# Editing a nanobody against a NIPSNAP protein

The target is a NIPSNAP protein from Alphaproteobacteria, possibly a single domain of it.

Target sequence: MSGYVYLAHLSIPRDMEDAFNALYDSGYVPNLLQVPGVRACRRFKLEWSDSEMPEYLAFYEVDSPDVPKSAAWKEASVRCGWAEKIRPHLTTRRHGLFRELSQAESEAASAIPPGT

Starting nanobody, numbered sequentially: QVQLQESGGGLVQAGGSLRLSCAASGRTSYIYSMGWFRKAPGKEREFVAAILGGSGITYYADSVKGRFAFSRDNAKNTVYLQMNSLKPEDTAVYYCVASLSFLGPGAGPSRYNYWGQGTQVTVSS

Modelled complex:
């Protein structure tokens, strides 16, 4: 299990969804899995939300914060034609890199600070 | 929710060939990686091969590369492991596995959500 996740929150017009999902699963994700430090990926479609939220989520397990910024990632990301066929149609693109919190960090964060 | 059924195991002479099959049933549309692991007596479960859904990219353990070929029949939700040039060291129970995730090379057994019952392969010298 890696200690970092890289998230992509994406929206695309309904008439492009089939092409988006097909290329994502057949080309984009498999190419990124060849990049050193990319361990796994899962994709999700929004079921509900209480606010505006992009409809699609890609969740990558990565070894370090630098993996999505690497030259190997950039090279893999363009190999399937994503930049030509899909990216121009995306209406929302939000990305983030998250570090997994430890049990100790969670317990310390919930403690009442001294002098409060 | 997904059941995996292996077949094709058996006894074979060294240098021979076998083809293992694994039929998947149930909610197979959520399976994004399939593979094979093997367990020999006194050894840990060992990765053999995996295939990514959609792309068909395959990975092999070094010990089987060039001798085993992994393939998939999407129409039948079935994967195959062609095992050629078999050695006594290939003797093991072979398990078909599947994951809800796209898995990169080197994923261990804990990353696979579903496991078949196993099929025995015995290679005599």
């Amino acid at each position: 299990m890696s200690g970092y996740v890289y998230l992509a929150h994406l929206s695309i017009p309904r008439d492009m969804e089939d092409a988006f999902n097909a290329l994502y699963d057949s080309g984009y994700v498999p190419n990124l899995l060849q990049v050193p430090g990319v361990r796994a990926c899962r994709r999700f479609k929004l079921e509900w939300s209480d606010s505006e939220m992009p409809e699609y989520l890609a969740f990558y397990e990565v070894d370090s914060p630098d993996v999505p910024k690497s030259a190997a990632w950039k090279e893999a990301s363009v190999r399937c034609g994503w930049a030509e066929k899909i990216r121009p149609h995306l209406t929302t693109r939000r990305h983030g890199l998250f570090r997994e919190l430890s049990q100790a960090e969670s317990e310390a964060a919930s403690a009442i600070p001294p002098g409060t | 929710q997904v059941q995996l059924q292996e077949s094709g195991g058996g006894l074979v002479q060294a240098g021979g060939s076998l083809r293992l099959s694994c039929a998947a049933s149930g909610r197979t549309s959520y399976i994004y990686s399939m593979g094979w692991f093997r367990k020999a007596p006194g050894k840990e479960r060992e990765f053999v091969a995996a295939i990514l859904g959609g792309s068909g990219i395959t990975y092999y353990a070094d010990s089987v590369k060039g001798r085993f070929a992994f393939s998939r029949d999407n129409a039948k939700n079935t994967v195959y492991l062609q095992m050629n040039s078999l050695k006594p060291e290939d003797t093991a129970v072979y398990y078909c596995v599947a994951s809800l995730s796209f898995l990169g090379p080197g994923a261990g057994p804990s990353r696979y959500n579903y496991w078949g019952q196993g099929t025995q392969v015995t290679v005599s010298s």

All structures and binding outcomes here are computed predictions, not measurements.

## CDR3 and the target's strands

What happens when CDR3 receives S101F/F102V?

Result: The calculation strongly disfavors this candidate and cannot place it reliably. In the starting design, our baseline, Ser101 rests against the target's Arg42. The binder's Phe102 covers the target's Asp25, Val29, Leu33 and Cys41, and hydrogen-bonds to Cys41 backbone to backbone. A bulky ring may not fit at 101, and valine may be too short to replace the ring at 102.

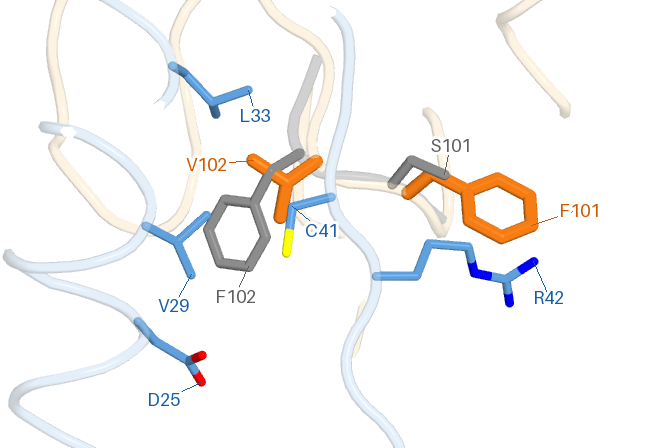
S101F/F102V overlaid on the baseline pose near Val29, Cys41 and Arg42, with old side chains gray, new ones orange and target residues blue. Throughout, dashed lines are the polar contacts of just the one model drawn; the discussion ignores those that don't recur across predictions.

How does F102M/R111S compare?

Result: It ranks far lower, with no dependable pose. Methionine keeps position 102 hydrophobic but lacks the flat ring, while serine cannot reproduce the salt bridge from the binder's Arg111 to the target's Glu61. Either change could contribute.

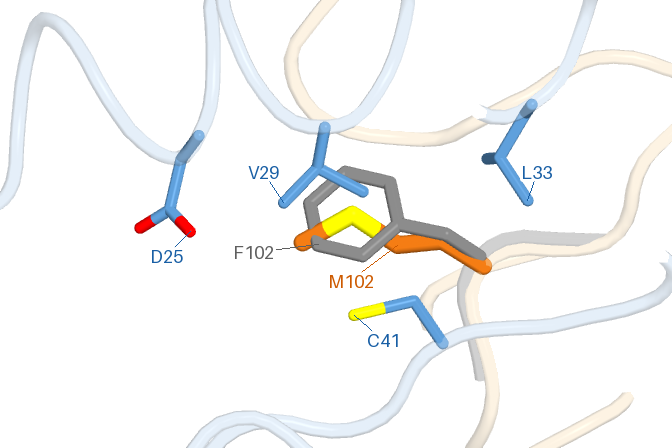
F102M beside the target's Asp25, Val29, Leu33 and Cys41.

What about S101A/R111Y?

Result: The modelled interaction gets stronger, and this candidate becomes the baseline. Ala101 still rests on the target's Arg42. Tyr111 trades the salt bridge for a hydrogen bond to the target's Glu61 and also packs against its Ala40, as the binder's Leu103 now does. Tyrosine plausibly suits this spot by offering both a polar tip and a packing surface, though the two edits share the credit.

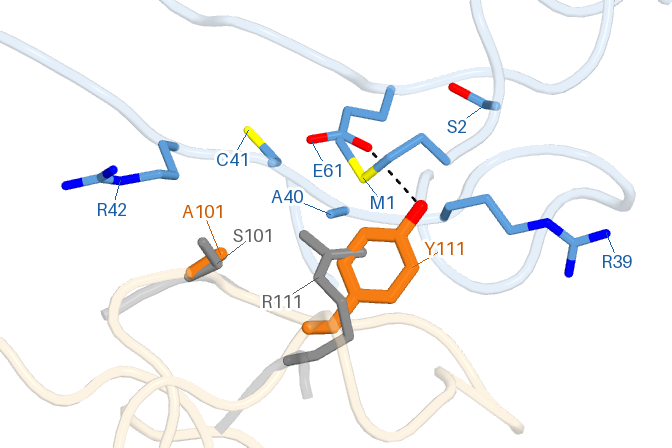
S101A/R111Y with the target's Ala40, Arg42 and Glu61.

Further along the loop, what does G104L/P105Y do?

Result: The candidate is heavily disfavored, and its placement is uncertain. In the baseline, Gly104 forms a backbone hydrogen bond with the target's Arg39, while Pro105 only grazes that residue and the target's Leu33. Glycine and proline both shape loops, so two large replacements may disturb this backbone pairing.

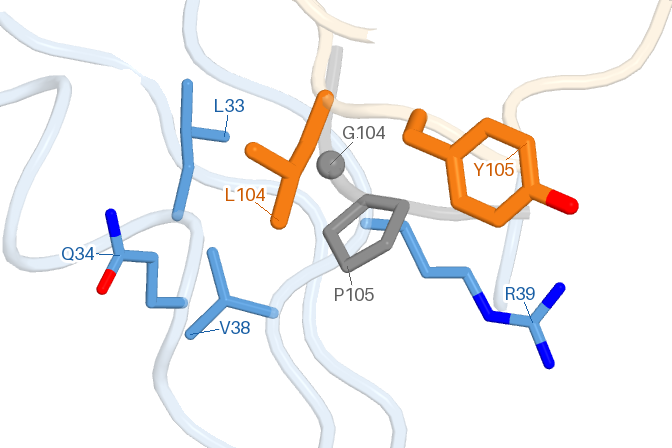
G104L/P105Y near the target's Leu33, Gln34 and Arg39.

Where does L100R/F102M land?

Result: It ranks about level with the baseline, which stays. Arg100 replaces leucine's packing on the target's Arg42 with a close approach of like charges. Met102 keeps the backbone bond to the target's Cys41 and the packing on Val29, but no longer packs on Asp25 or Cys41. The binder's Tyr111 gains contact with the target's Arg39, perhaps compensating. Methionine at 102 is therefore tolerated in this combination.

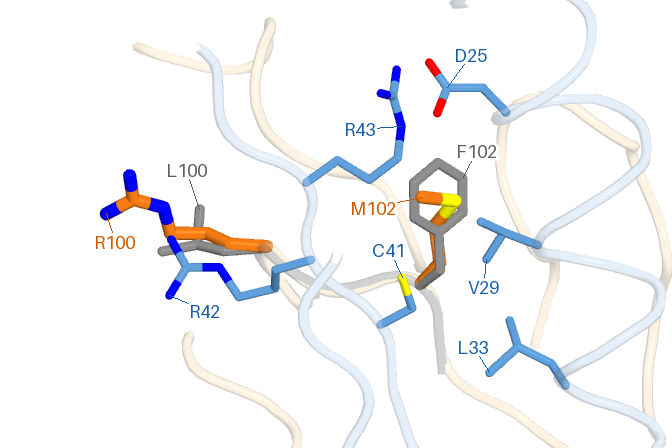
L100R/F102M beside the target's Val29, Cys41 and Arg42.

What follows from A101G/Y111R?

Result: The ranking falls sharply, and no reliable pose emerges. Glycine removes the methyl group that met the target's Arg42 and may loosen the loop. Arginine gives up the ring that lay on the target's Ala40, but the starting design had a pose with Arg111, so that edit alone is an incomplete explanation.

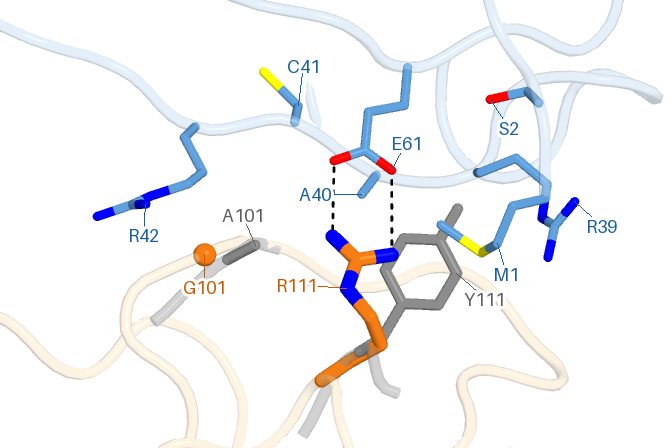
A101G/Y111R with the target's Ala40, Arg42 and Glu61.

## CDR2 and CDR3 across helix and strand

How does the calculation treat L52P/L103V?

Result: It disfavors the pair by a wide margin. In CDR2, Leu52 covered the helical target residues Pro30 and Leu33, whereas Pro52 retains only Leu33. The shorter Val103 merely brushes the target's Ala40, and the binder's Tyr59 loses its hydrogen bond to the target's Gln34. New contacts from the binder's Gly106, Ala107 and Tyr111 to the target's Arg39 apparently cannot make up the difference.

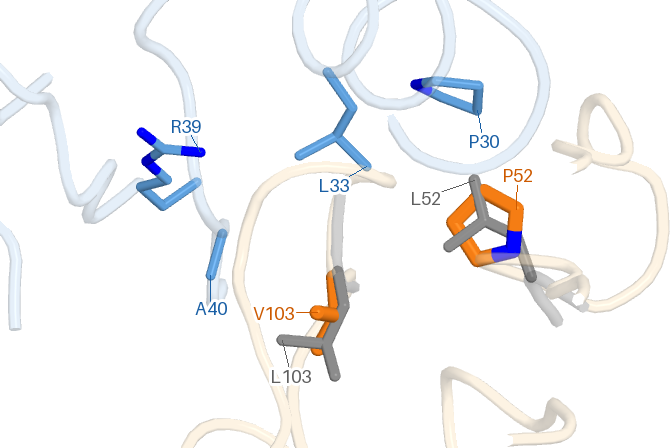
L52P/L103V near the target's Pro30, Leu33, Arg39 and Ala40.

And S55M/Y111H?

Result: The modelled interaction gets weaker. Met55 lies against the target's Pro30 as serine did, but the binder's Leu52 loses its contact there. His111 preserves the hydrogen bond to the target's Glu61 without packing on Ala40, which suggests that the bond may be only part of tyrosine's contribution.

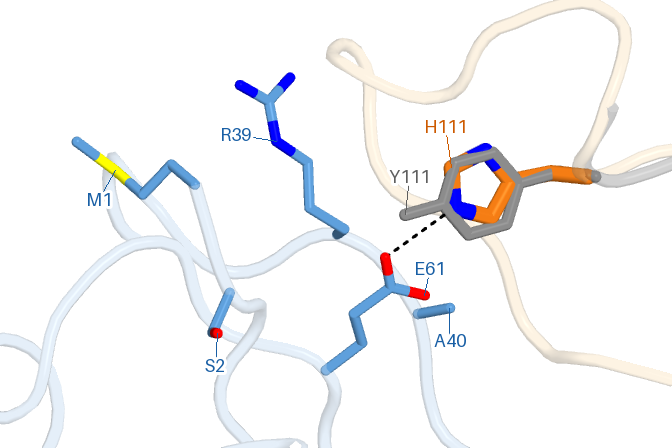
Y111H beside the target's Arg39, Ala40 and Glu61.

What comes of S55E/I57S, both in CDR2?

Result: This candidate ranks much lower and has no trustworthy pose. Glutamate brings a charge to where Ser55 met the target's nonpolar Pro30. Serine at 57 removes a hydrophobic side chain, although Ile57 only skimmed the target's Pro30 and Gln34. A more polar CDR2 may match this helix poorly.

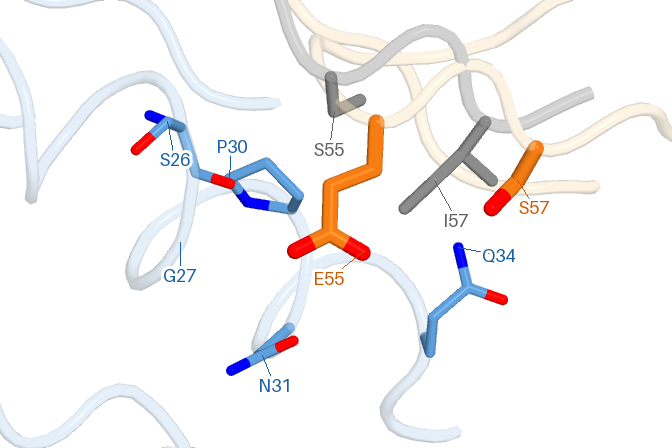
S55E/I57S near the target's Ser26, Pro30 and Gln34.

How does S55R/Y111N fare?

Result: It is strongly disfavored, with no settled placement. Arginine puts a long, charged side chain where serine met the target's Pro30. Asparagine can form hydrogen bonds, but is probably too short to span the target's Ala40 and Glu61 as Tyr111 does.

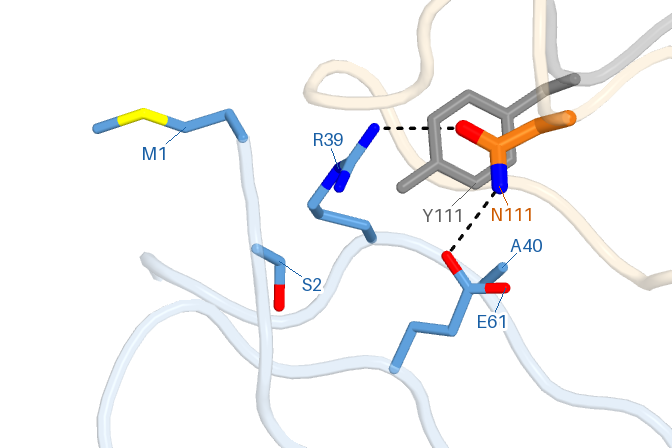
Y111N with the target's Arg39, Ala40 and Glu61.

What if two aromatic residues become leucine, in Y59L/F102L?

Result: The modelled interaction becomes far weaker, and the pose is unreliable. Tyr59 both packed on and hydrogen-bonded to the target's Gln34, and leucine's side chain cannot make that bond. Leu102 may also cover the target's Asp25, Val29 and Cys41 less well than phenylalanine.

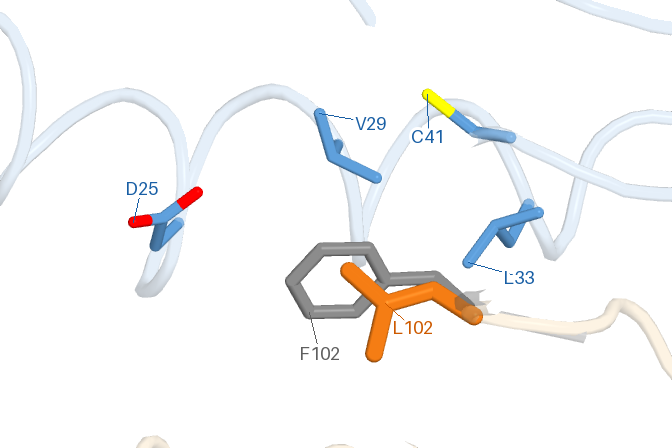
F102L beside the target's Asp25, Val29 and Cys41.

## The loops around the target's Arg39 and Ala40

What is the effect of G104R/Y111F?

Result: The candidate drops far below the baseline and cannot be positioned with confidence. Arginine adds bulk and positive charge where Gly104 paired with the backbone of the target's Arg39, itself positive. Phenylalanine keeps a ring at 111 but lacks the hydroxyl for bonding to the target's Glu61.

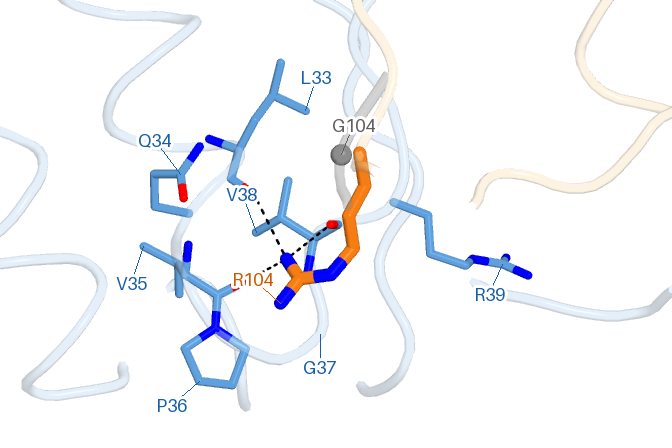
G104R near the target's Leu33, Val38 and Arg39.

What happens when two glycines change, in G53L/G104A?

Result: The calculation favors this candidate, making it the baseline. Ala104 keeps the backbone bond to the target's Arg39 and adds packing on Leu33 and Arg39, while the binder's Tyr111 also reaches that arginine. A methyl group seems small enough to add contact without upsetting the pairing. Position 53 has no consistent target contact before or after, though Leu53 could act through loop shape.

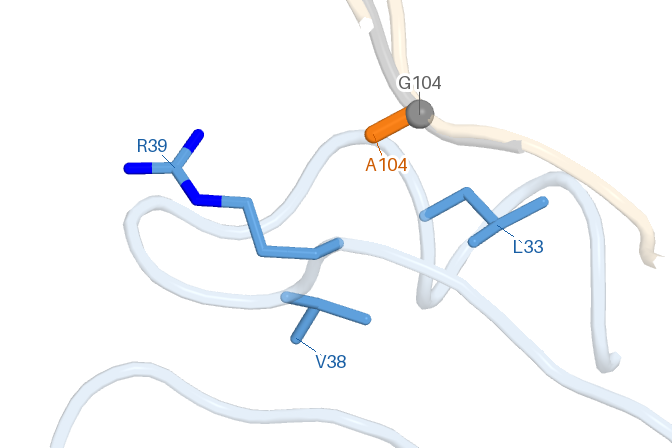
G104A with the target's Leu33, Val38 and Arg39.

How does Y32F/L103P rank?

Result: Far lower. Position 32, in CDR1, makes no lasting target contact with either ring. Pro103 only grazes the target's Ala40, where leucine packed. The binder's Leu52 and Leu100 also lose their packing on the target's Leu33 and Arg42, respectively, so proline's rigid backbone may be shifting the wider interface.

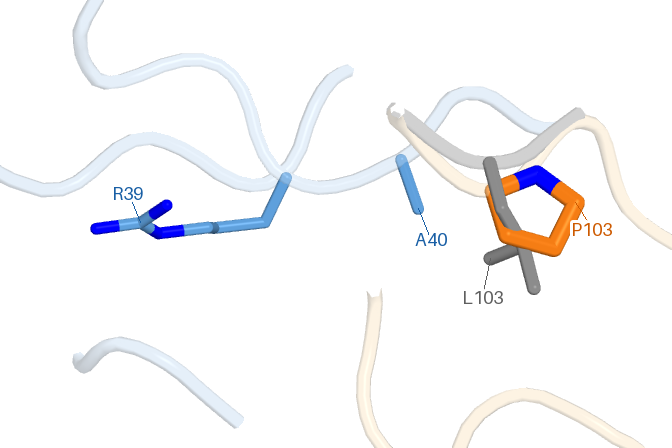
L103P beside the target's Arg39 and Ala40.

What does the calculation make of A101Y/L103E?

Result: It is heavily disfavored, with no credible pose. Tyrosine, like phenylalanine earlier, may crowd the place where Ala101 meets the target's Arg42. Glutamate at 103 replaces hydrophobic packing on the target's Ala40 with a charge that would be costly to bury.

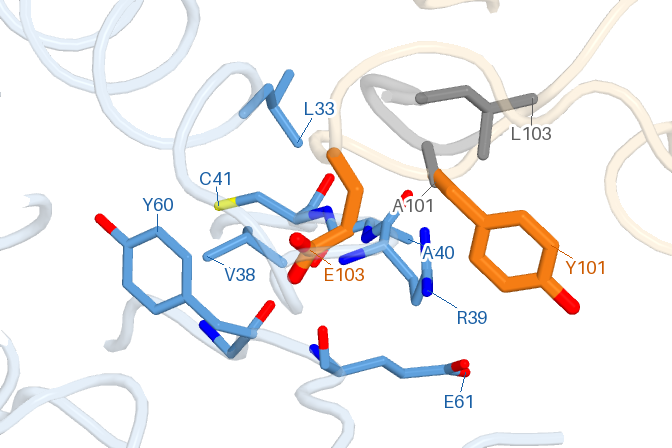
A101Y/L103E overlaid on the baseline pose near the target's Arg39, Ala40, Cys41 and Glu61.

## The loops around the target's Arg42 and helical face

What do two added hydroxyls do, in A101S/A107S?

Result: The modelled interaction weakens greatly, and no firm pose is found. Ala101 rested on the target's Arg42, but so did serine in the starting design, and the binder's Ala107 had no regular target contact. The contacts do not explain so large a drop.

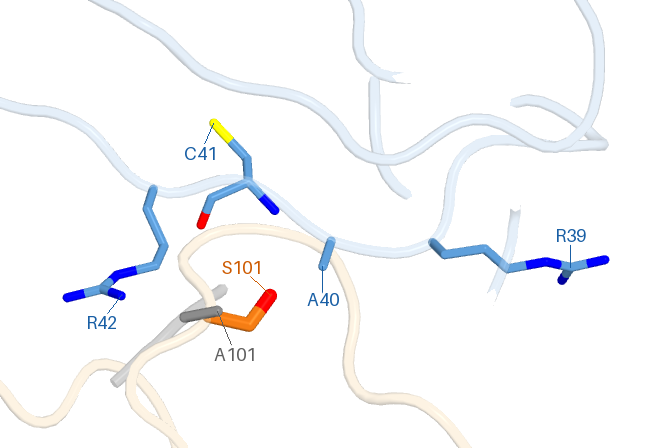
A101S overlaid on the baseline pose near the target's Ala40, Cys41 and Arg42.

Where does G54A/L100R stand?

Result: It ranks higher and is carried forward as the baseline. Ala54 packs on the target's Asp25, where glycine had no steady contact. Arg100 packs on the target's Arg42 despite their like charges, which is plausible because arginines can stack. The binder's Tyr111 loses its contact with the target's Arg39. Since L100R also appeared in a level-ranking candidate, Ala54 is a tempting explanation, but neither edit is tested alone.

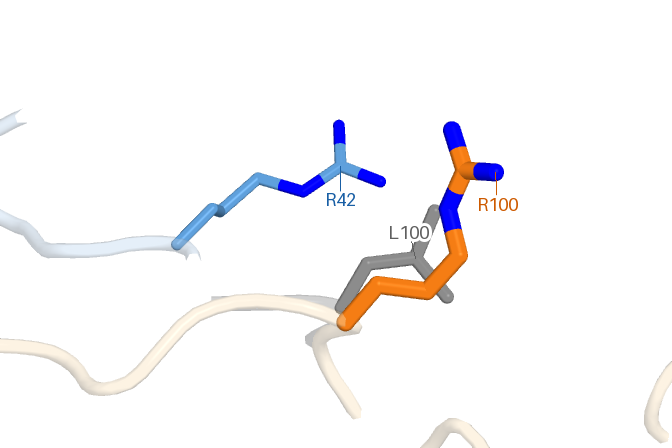
L100R beside the target's Arg42.

What about A104L/P105R?

Result: The calculation disfavors it, so the baseline stays. Leu104 loses alanine's packing and backbone bond with the target's Arg39 and only brushes Gln34. Arg105 packs on the target's Gln34 and hydrogen-bonds to its backbone, where proline made only glancing contact. The binder's Phe102 and Leu103 also gain packing on the target's Arg43 and Ala40, respectively. The lost backbone pairing may outweigh these gains.

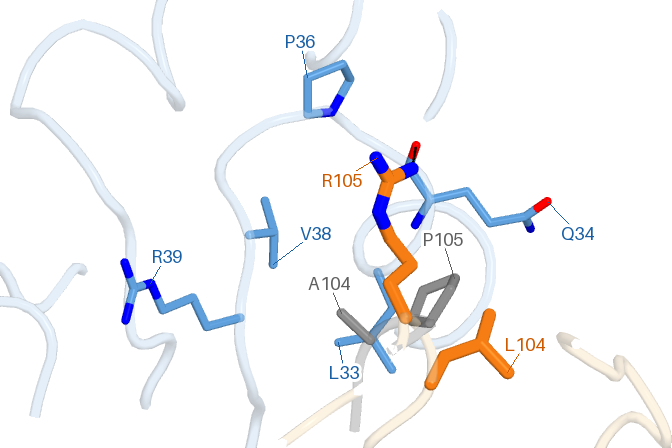
A104L/P105R near the target's Leu33, Gln34 and Arg39.

## What this target wants from a binder

The best design carries G53L/G54A/L100R/S101A/G104A/R111Y. It ranks far higher than the starting nanobody, and its interface is predicted with confidence.

Best sequence: QVQLQESGGGLVQAGGSLRLSCAASGRTSYIYSMGWFRKAPGKEREFVAAILLASGITYYADSVKGRFAFSRDNAKNTVYLQMNSLKPEDTAVYYCVASRAFLAPGAGPSYYNYWGQGTQVTVSS

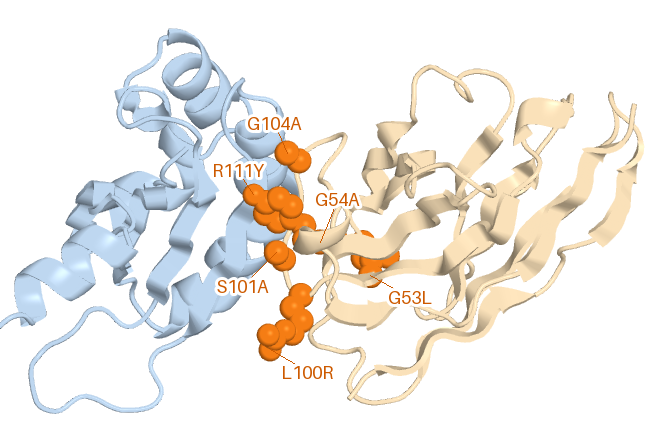
The whole complex, with the target pale blue, the binder pale orange and side chains that differ from the start as orange spheres.

The predictions favor a CDR3 that pairs with the target's strand, through backbone bonds from binder positions 102 and 104 to the target's Cys41 and Arg39. They favor a large hydrophobic side chain at 102, with phenylalanine covering more than methionine, and small alanines at 101 and 104. Leucine is retained at 103. At 111 they prefer tyrosine, which combines packing on the target's Ala40 with a hydrogen bond to Glu61. Position 100 accepts leucine or arginine against the target's Arg42.

On the helical face, the favored CDR2 places Leu52 on the target's Pro30 and Leu33, the small Ala54 and Ser55 on its Asp25 and Ser26, and Tyr59 within hydrogen-bonding reach of its Gln34.

The predictions disfavor candidates with bulky side chains at binder positions 101 or 104, long or charged ones at 55, proline at 52, or valine, proline or glutamate at 103. Because every candidate changes two residues, these preferences are inferences from pairs of edits.